Researcher: The target is a NucA/NucB deoxyribonuclease domain-containing protein from Micrococcales.

Target sequence: MAREWPSAGRDGGGYWCCRRSRSAAEDVPTVVFSRSRAPGIAKTFDTAVENGAPTRLNRVTGAARDANRRAALRGQSPAPAGQSLDEYPFACSVQGGCGSFVNPVPVGEQRYQGGVLSSFFQKSGIGPGDPFDVMFGP

Starting minibinder: MIVIISTSKNERYRIQEENGLLKVYLLDPDPDNSQNIADLKLSGEKKKVEYPSSLSEEVKAVIDLYLKKIA

The predicted pose of the binder on its target:
Amino acid sequence: MAREWPSAGRDGGGYWCCRRSRSAAEDVPTVVFSRSRAPGIAKTFDTAVENGAPTRLNRVTGAARDANRRAALRGQSPAPAGQSLDEYPFACSVQGGCGSFVNPVPVGEQRYQGGVLSSFFQKSGIGPGDPFDVMFGP
Amino acid sequence: MIVIISTSKNERYRIQEENGLLKVYLLDPDPDNSQNIADLKLSGEKKKVEYPSSLSEEVKAVIDLYLKKIA
């Protein structure tokens, strides 16, 4: 039946045909973090997923990532010394930003997370917009 | 398919399906030094795996978790 689409005015968008991709069911590269190495980050992830956050994300970079970080941290208390605010879904994902779950974690865990994600994106060929799955193992 | 694992010691492994086998690579920052350290045969309908003694318990646990997820 009829689909409500915005007019072409504000966002420069025209009406587009409603074509839903089923790529969410496709096999995508998976990154696996260690719960024993990063227990604080694992807590953020588990809390978020228990409350409906997705485990399949789409990569973003640059200004979009920075905007997500700011939106997720808006109104949050600063982390204690030696810690950083962790967020899930990650700022480096389309799904990140406003509404992400936020938890202070040791800065060493944040460095671990950043290194794992950076290496994963490079070695799996994940560019902006591309989907990937997140898991936590021991 | 590709799975990248980072262990508790920040070792990195790649699991990749080729010709009906799961090939396990221990990754190195220099890709010429990455090593294929195991080939795992999937058997039965439940995707059971016989693990060589060369794989750590942590890596075996991750592979089991992944196979359960995709089953």
């Amino acid at each position: 039946m009829a689909r409500e689409w915005p007019s072409a005015g504000r966002d420069g968008g025209g009406y587009w045909c409603c074509r839903r991709s089923r790529s969410a069911a496709e096999d995508v590269p998976t990154v696996v973090f260690s719960r024993s190495r990063a227990p604080g980050i694992a807590k953020t992830f588990d809390t978020a997923v228990e409350n409906g956050a997705p485990t399949r994300l789409n990569r973003v970079t640059g200004a979009a990532r920075d905007a997500n970080r700011r939106a997720a941290l808006r109104g949050q208390s600063p982390a204690p010394a030696g810690q950083s605010l962790d967020e899930y879904p990650f700022a480096c994902s389309v799904q990140g930003g406003c509404g992400s779950f936020v938890n202070p974690v040791p800065v060493g865990e944040q460095r671990y997370q950043g290194g794992v994600l950076s290496s994963f994106f490079q070695k799996s060929g994940i560019g902006p917009g591309d989907p990937f799955d997140v898991m936590f193992g021991p | 398919m590709i799975v990248i694992i980072s262990t508790s010691k920040n070792e990195r492994y790649r699991i990749q399906e080729e010709n009906g086998l799961l090939k396990v690579y221990l990754l190195d920052p220099d890709p010429d030094n990455s090593q294929n350290i195991a080939d795992l045969k999937l058997s039965g309908e439940k995707k059971k795996v016989e693990y060589p003694s060369s794989l750590s318990e942590e890596v075996k646990a991750v592979i089991d978790l992944y196979l359960k997820k995709i089953a």

Every structure and every effect on binding discussed here is computed, not measured.

What does p.Ser6Gln do in the binder's first strand?

Modeller: Predicted affinity decreases sharply. Ser6 makes backbone hydrogen bonds with target Val32 and sits against target Tyr112 and Val116. The mutant has no reliable pose, perhaps because glutamine is too long for that space.

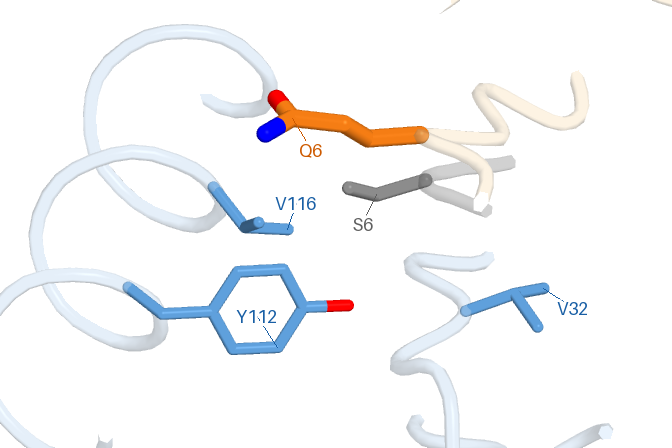
The p.Ser6Gln swap near target Val32, Tyr112 and Val116, with the old side chain gray, the new one orange and target residues blue. Here and below, any dashes link polar atoms that lie close in one sampled model; only those that persist from model to model count as bonds in the text.

Researcher: And p.Met1Lys, at the binder's N-terminus?

Modeller: The calculation strongly disfavors it. Met1 rests against target Asp27, so a positive charge might seem suitable, yet the complex can no longer be modelled with confidence. The contacts don't explain why.

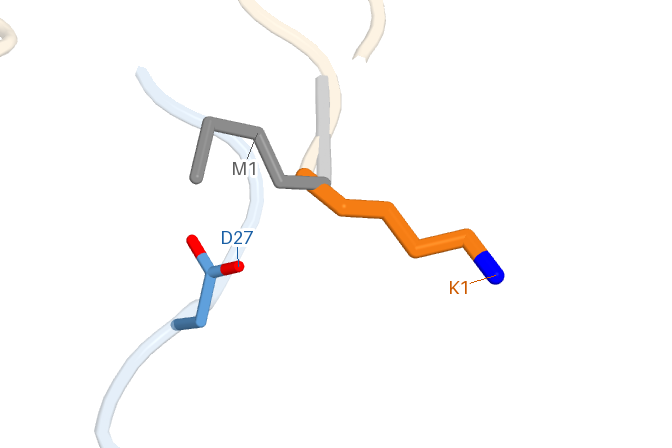
The p.Met1Lys swap beside target Asp27.

Researcher: What about p.Glu58Leu, in the binder's helix?

Modeller: It is expected to hurt badly. Glu58 only grazes target Ser34 and Pro138, and the mutant's placement is uncertain. Such slight contact hardly accounts for the loss.

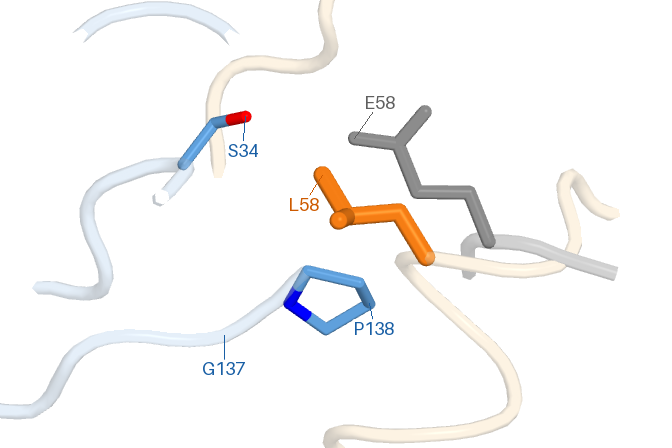
The p.Glu58Leu swap, overlaid on the earlier pose, near target Ser34, Gly137 and Pro138.

Researcher: How does p.Met1Asn fare together with p.Arg12Asp?

Modeller: The pair is expected to reduce affinity greatly, and no dependable pose emerges. Met1's contact with target Asp27 and the second-strand Arg12's hydrogen bond to target Ser119 are both at stake. Aspartate is shorter than arginine and opposite in charge, but either swap could be responsible.

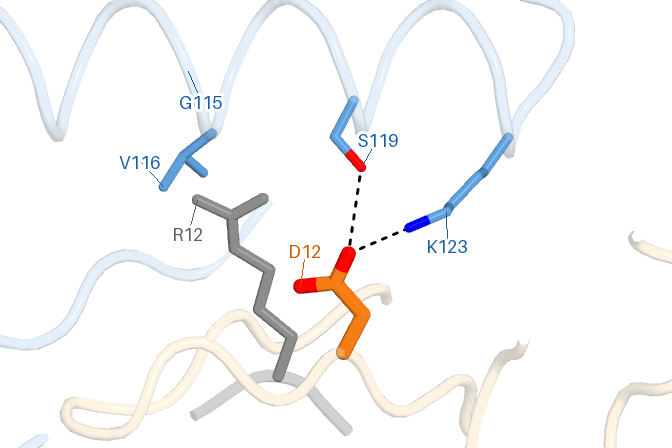
The p.Arg12Asp swap near target Gly115, Val116, Ser119 and Lys123.

Researcher: Take two loop swaps, p.Ser8Ala and p.Asp28Tyr.

Modeller: Predicted affinity is essentially unchanged. Like serine, Ala8 just brushes target Ser34, Ser36 and Arg37. Binder Tyr28 and Asp30 gain hydrogen bonds involving the backbone with target Lys123, while binder Lys69 loses contact with target Met135. These changes may cancel, and the starting design remains the reference.

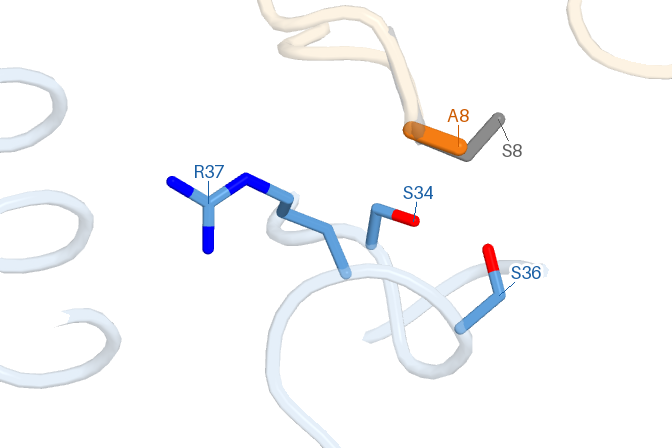
The p.Ser8Ala swap near target Ser34, Ser36 and Arg37.

Researcher: What happens with p.Asn10Asp, in the second strand?

Modeller: Predicted affinity increases greatly, and this mutant becomes the reference. Asp10 lies against target Tyr112 as asparagine does, and binder Arg14 gains a hydrogen bond to the backbone of target Lys123. The swap keeps the shape and adds a negative charge, which may suit a region near target Arg37, though the contacts don't explain so large a gain.

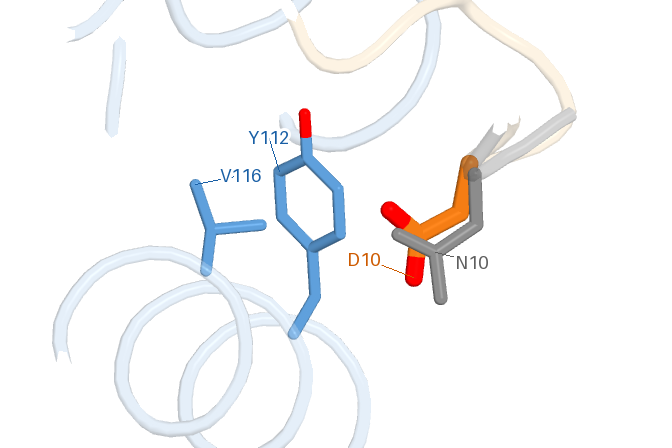
The p.Asn10Asp swap beside target Tyr112 and Val116.

Researcher: And p.Ile5Thr, in the first strand?

Modeller: It is heavily disfavored by the calculation. Ile5 makes a nonpolar contact with target Val32, whereas the mutant finds no convincing pose. Threonine is also branched but smaller and polar, so hydrophobic bulk probably matters here.

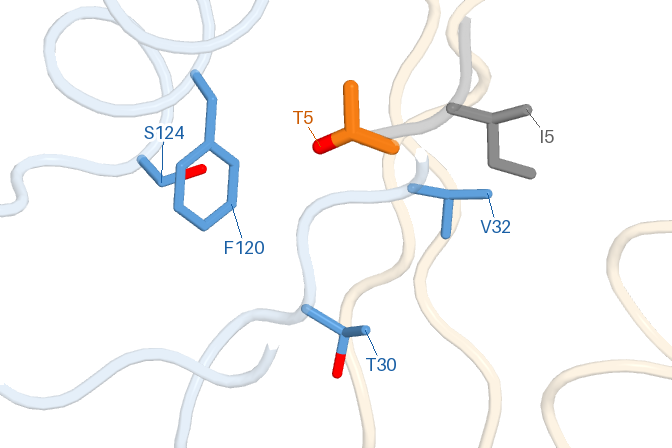
The p.Ile5Thr swap near target Thr30, Val32, Phe120 and Ser124.

Researcher: Suppose p.Asp10Glu is combined with p.Lys69Gln.

Modeller: Predicted affinity decreases steeply, leaving no trustworthy pose. In the reference, Asp10 touches target Tyr112, while Lys69 on the helix forms a salt bridge with target Asp133 and leans on target Met135. Glutamate lengthens the acid and glutamine removes the charge the bridge needs, but their effects can't be separated.

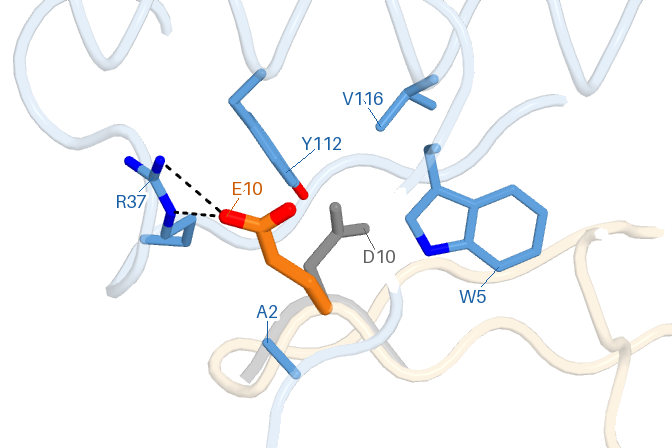
The p.Asp10Glu swap near target Arg37, Tyr112 and Val116.

Researcher: What about p.Ser6Gly with p.Val62Thr in the helix?

Modeller: Together they are expected to enhance affinity, and both enter the reference. Gly6 gives up serine's side-chain contacts with target Tyr112 and Val116, but its backbone hydrogen-bonds to target Ser34 and Tyr112 as well as Val32. Thr62 keeps valine's contact with target Val32 and loses the one with target Pro138.

Elsewhere, binder Ile4 reaches target Lys123 and binder Arg12 reaches target Gly115. Binder Ser8 and Arg14 each lose a hydrogen bond, leaving Arg14 near the like charge of target Lys123, and binder Tyr66 leaves target Met135. Glycine may let the strand settle closer, which would fit the glutamine result, but neither swap can be credited alone.

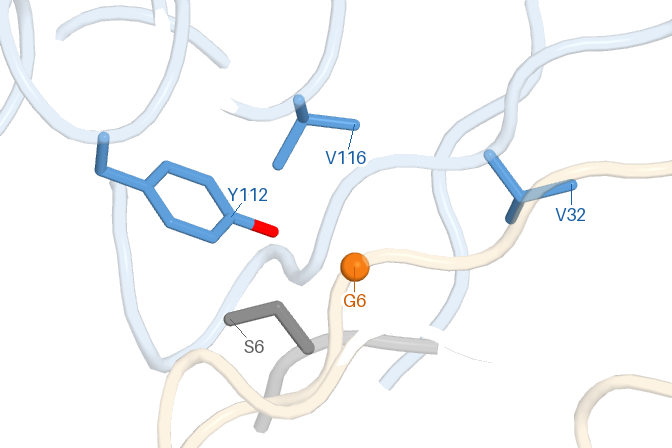
The p.Ser6Gly swap near target Val32, Tyr112 and Val116.

Researcher: What does the loop swap p.Ser8Glu do?

Modeller: The calculation is indifferent to it, so the reference stays. Where serine makes only glancing contact, Glu8 rests on target Ser36 and makes a backbone hydrogen bond with target Arg37. Taken with the alanine mutant, this suggests a tolerant position where extra contact adds little.

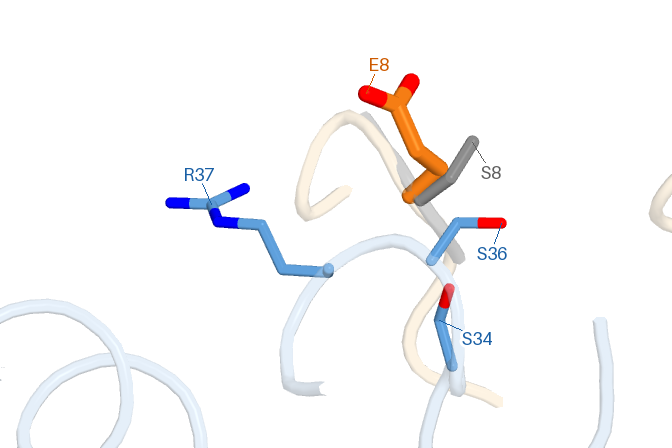
The p.Ser8Glu swap near target Ser34, Ser36 and Arg37.

Researcher: And p.Glu58Gly, back in the helix?

Modeller: It is expected to reduce affinity substantially. Gly58 retains only a faint contact with target Pro138. Binder Ala61 and Tyr66 regain target Pro138 and Met135 respectively, while binder Ile4 loses target Lys123. Since helix-friendly leucine also fares poorly, glycine's flexibility can't explain both results. Glutamate's charge or polarity may matter, though the contacts don't show how.

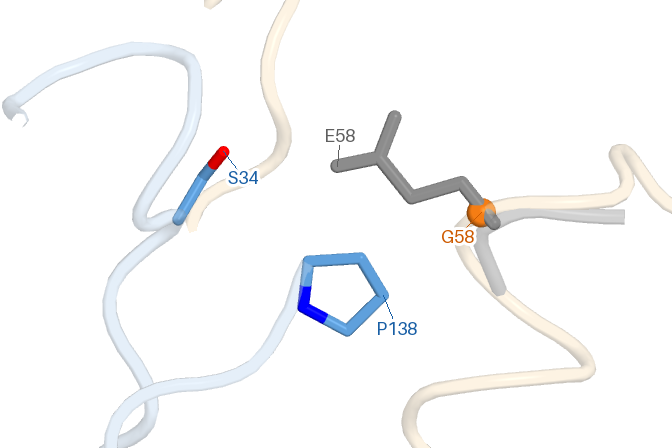
The p.Glu58Gly swap near target Ser34 and Pro138.

Researcher: How about p.Pro29Val, in a binder loop?

Modeller: Predicted affinity holds about level, and the swap is not kept. Neither residue touches the target consistently. Binder Asp10 shifts from target Tyr112 to a salt bridge with target Arg37, with no net predicted benefit.

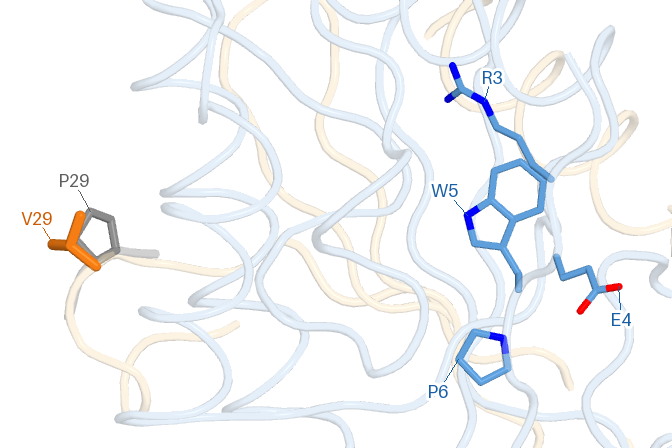
The p.Pro29Val swap with target Arg3, Glu4, Trp5 and Pro6.

Researcher: What is the effect of p.Leu65Arg, on the helix?

Modeller: A large decrease in affinity is predicted. Leu65 nestles against target Met135, and the arginine mutant can't be placed reliably. A long, charged side chain probably suits this hydrophobic contact poorly.

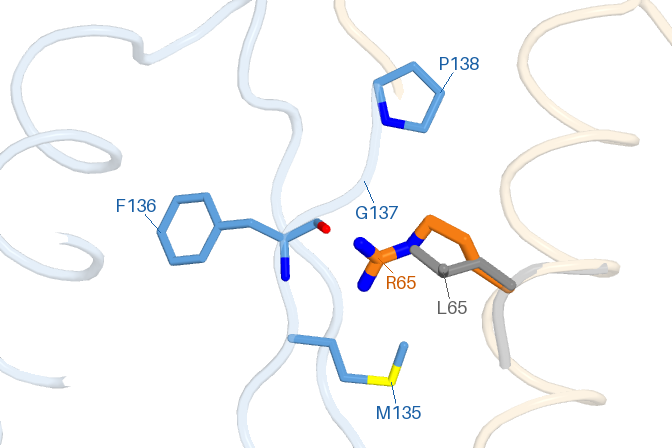
The p.Leu65Arg swap, overlaid on the earlier pose, near target Met135, Phe136, Gly137 and Pro138.

Researcher: And p.Ser34Glu, in a binder loop?

Modeller: It is expected to help, and it joins the reference. The binder's Ser34 has no lasting contact, but Glu34 forms a salt bridge with target Lys123, and the like-charge encounter between that lysine and binder Arg14 disappears. Binder Ile2 also gains contact with target Pro29 and Lys123, and binder Asp10 moves from target Tyr112 to Arg37. Better charge pairing around the lysine is a plausible cause.

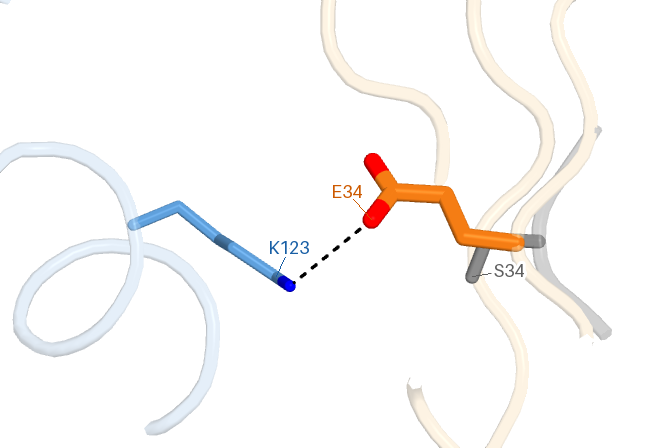
The p.Ser34Glu swap beside target Lys123.

Researcher: What about p.Ile15Val, in the second strand?

Modeller: It is expected neither to help nor to hurt, and isoleucine stays. Neither side chain engages the target, and both are branched, nonpolar residues that suit a strand.

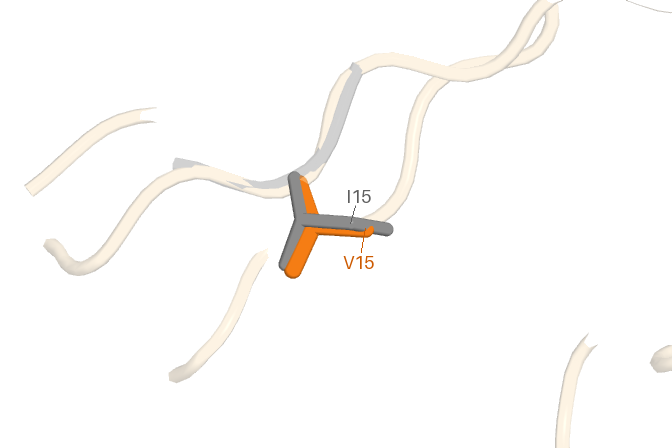
The p.Ile15Val swap, with no target residue close enough to draw.

Researcher: Take p.Pro29Val together with another loop swap, p.Ser56Pro.

Modeller: Predicted affinity barely moves, so the reference stands. Neither position holds a contact with the target before or after. Binder Tyr66 picks up target Met135, while binder Asp10 no longer rests against target Arg37.

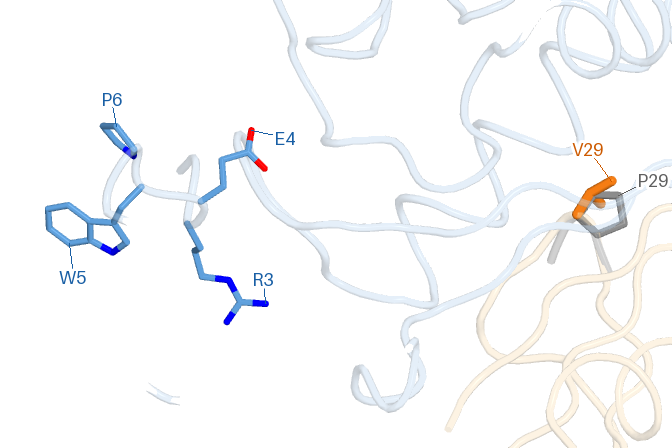
The p.Pro29Val swap from this pair, with target Arg3, Glu4, Trp5 and Pro6.

Researcher: And p.Pro29Val alone on the current reference?

Modeller: The calculation shows no real preference, and proline stays. Binder position 29 again makes no persistent contact, which probably explains why it accepts either residue.

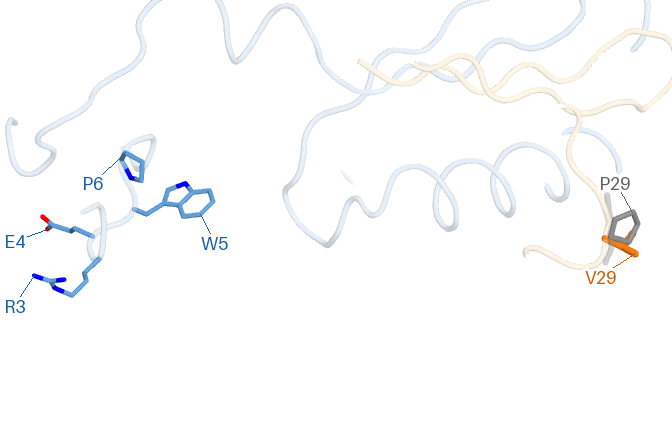
The single p.Pro29Val swap with target Arg3, Glu4, Trp5 and Pro6.

Researcher: Which design comes out best overall?

Modeller: The one carrying p.Ser6Gly, p.Asn10Asp, p.Ser34Glu and p.Val62Thr. Its predicted affinity is far above the starting design's, and its interface is modelled with confidence.

Final sequence: MIVIIGTSKDERYRIQEENGLLKVYLLDPDPDNEQNIADLKLSGEKKKVEYPSSLSEEVKATIDLYLKKIA

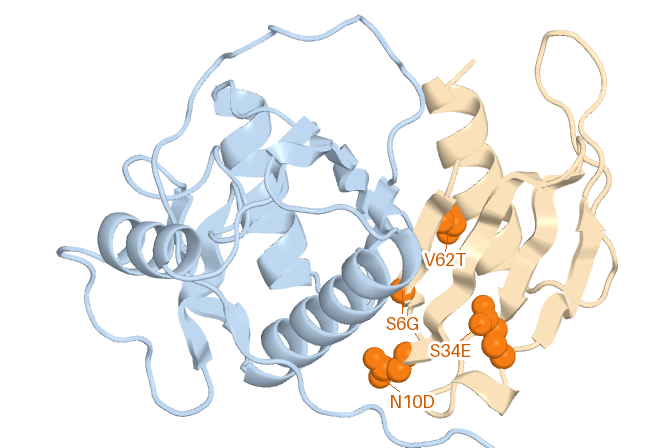
The whole final complex, with the target pale blue, the binder pale orange and the side chains that differ from the start as orange spheres.

Researcher: So what does this target want from a binder?

Modeller: The predictions favor a strand that pairs with the target's own, with the backbones of binder Ile2, Ile4 and Gly6 hydrogen-bonding to target Thr30, Val32 and Ser34. They favor hydrophobic side chains at binder Ile5, against target Val32, and Leu65, against target Met135; binder Ile4 likewise covers target Phe120. Binder position 6 appears to need a very small residue, although glycine's benefit is seen only alongside Thr62.

Around that core, they favor acids facing the target's basic residues: Asp10 forms a salt bridge with target Arg37, and Glu34 with target Lys123. Binder Arg12, which hydrogen-bonds to target Gly115 and Ser119, and Lys69, which pairs with target Asp133, look worth keeping, though each is changed only in a double mutant.

The calculation disfavors a long side chain at binder position 6, a smaller polar one at 5 and arginine at 65. It also argues for keeping Met1 and Glu58, for reasons the contacts leave unclear. Binder positions 8, 15, 28, 29 and 56 accept the swaps tried with little predicted change.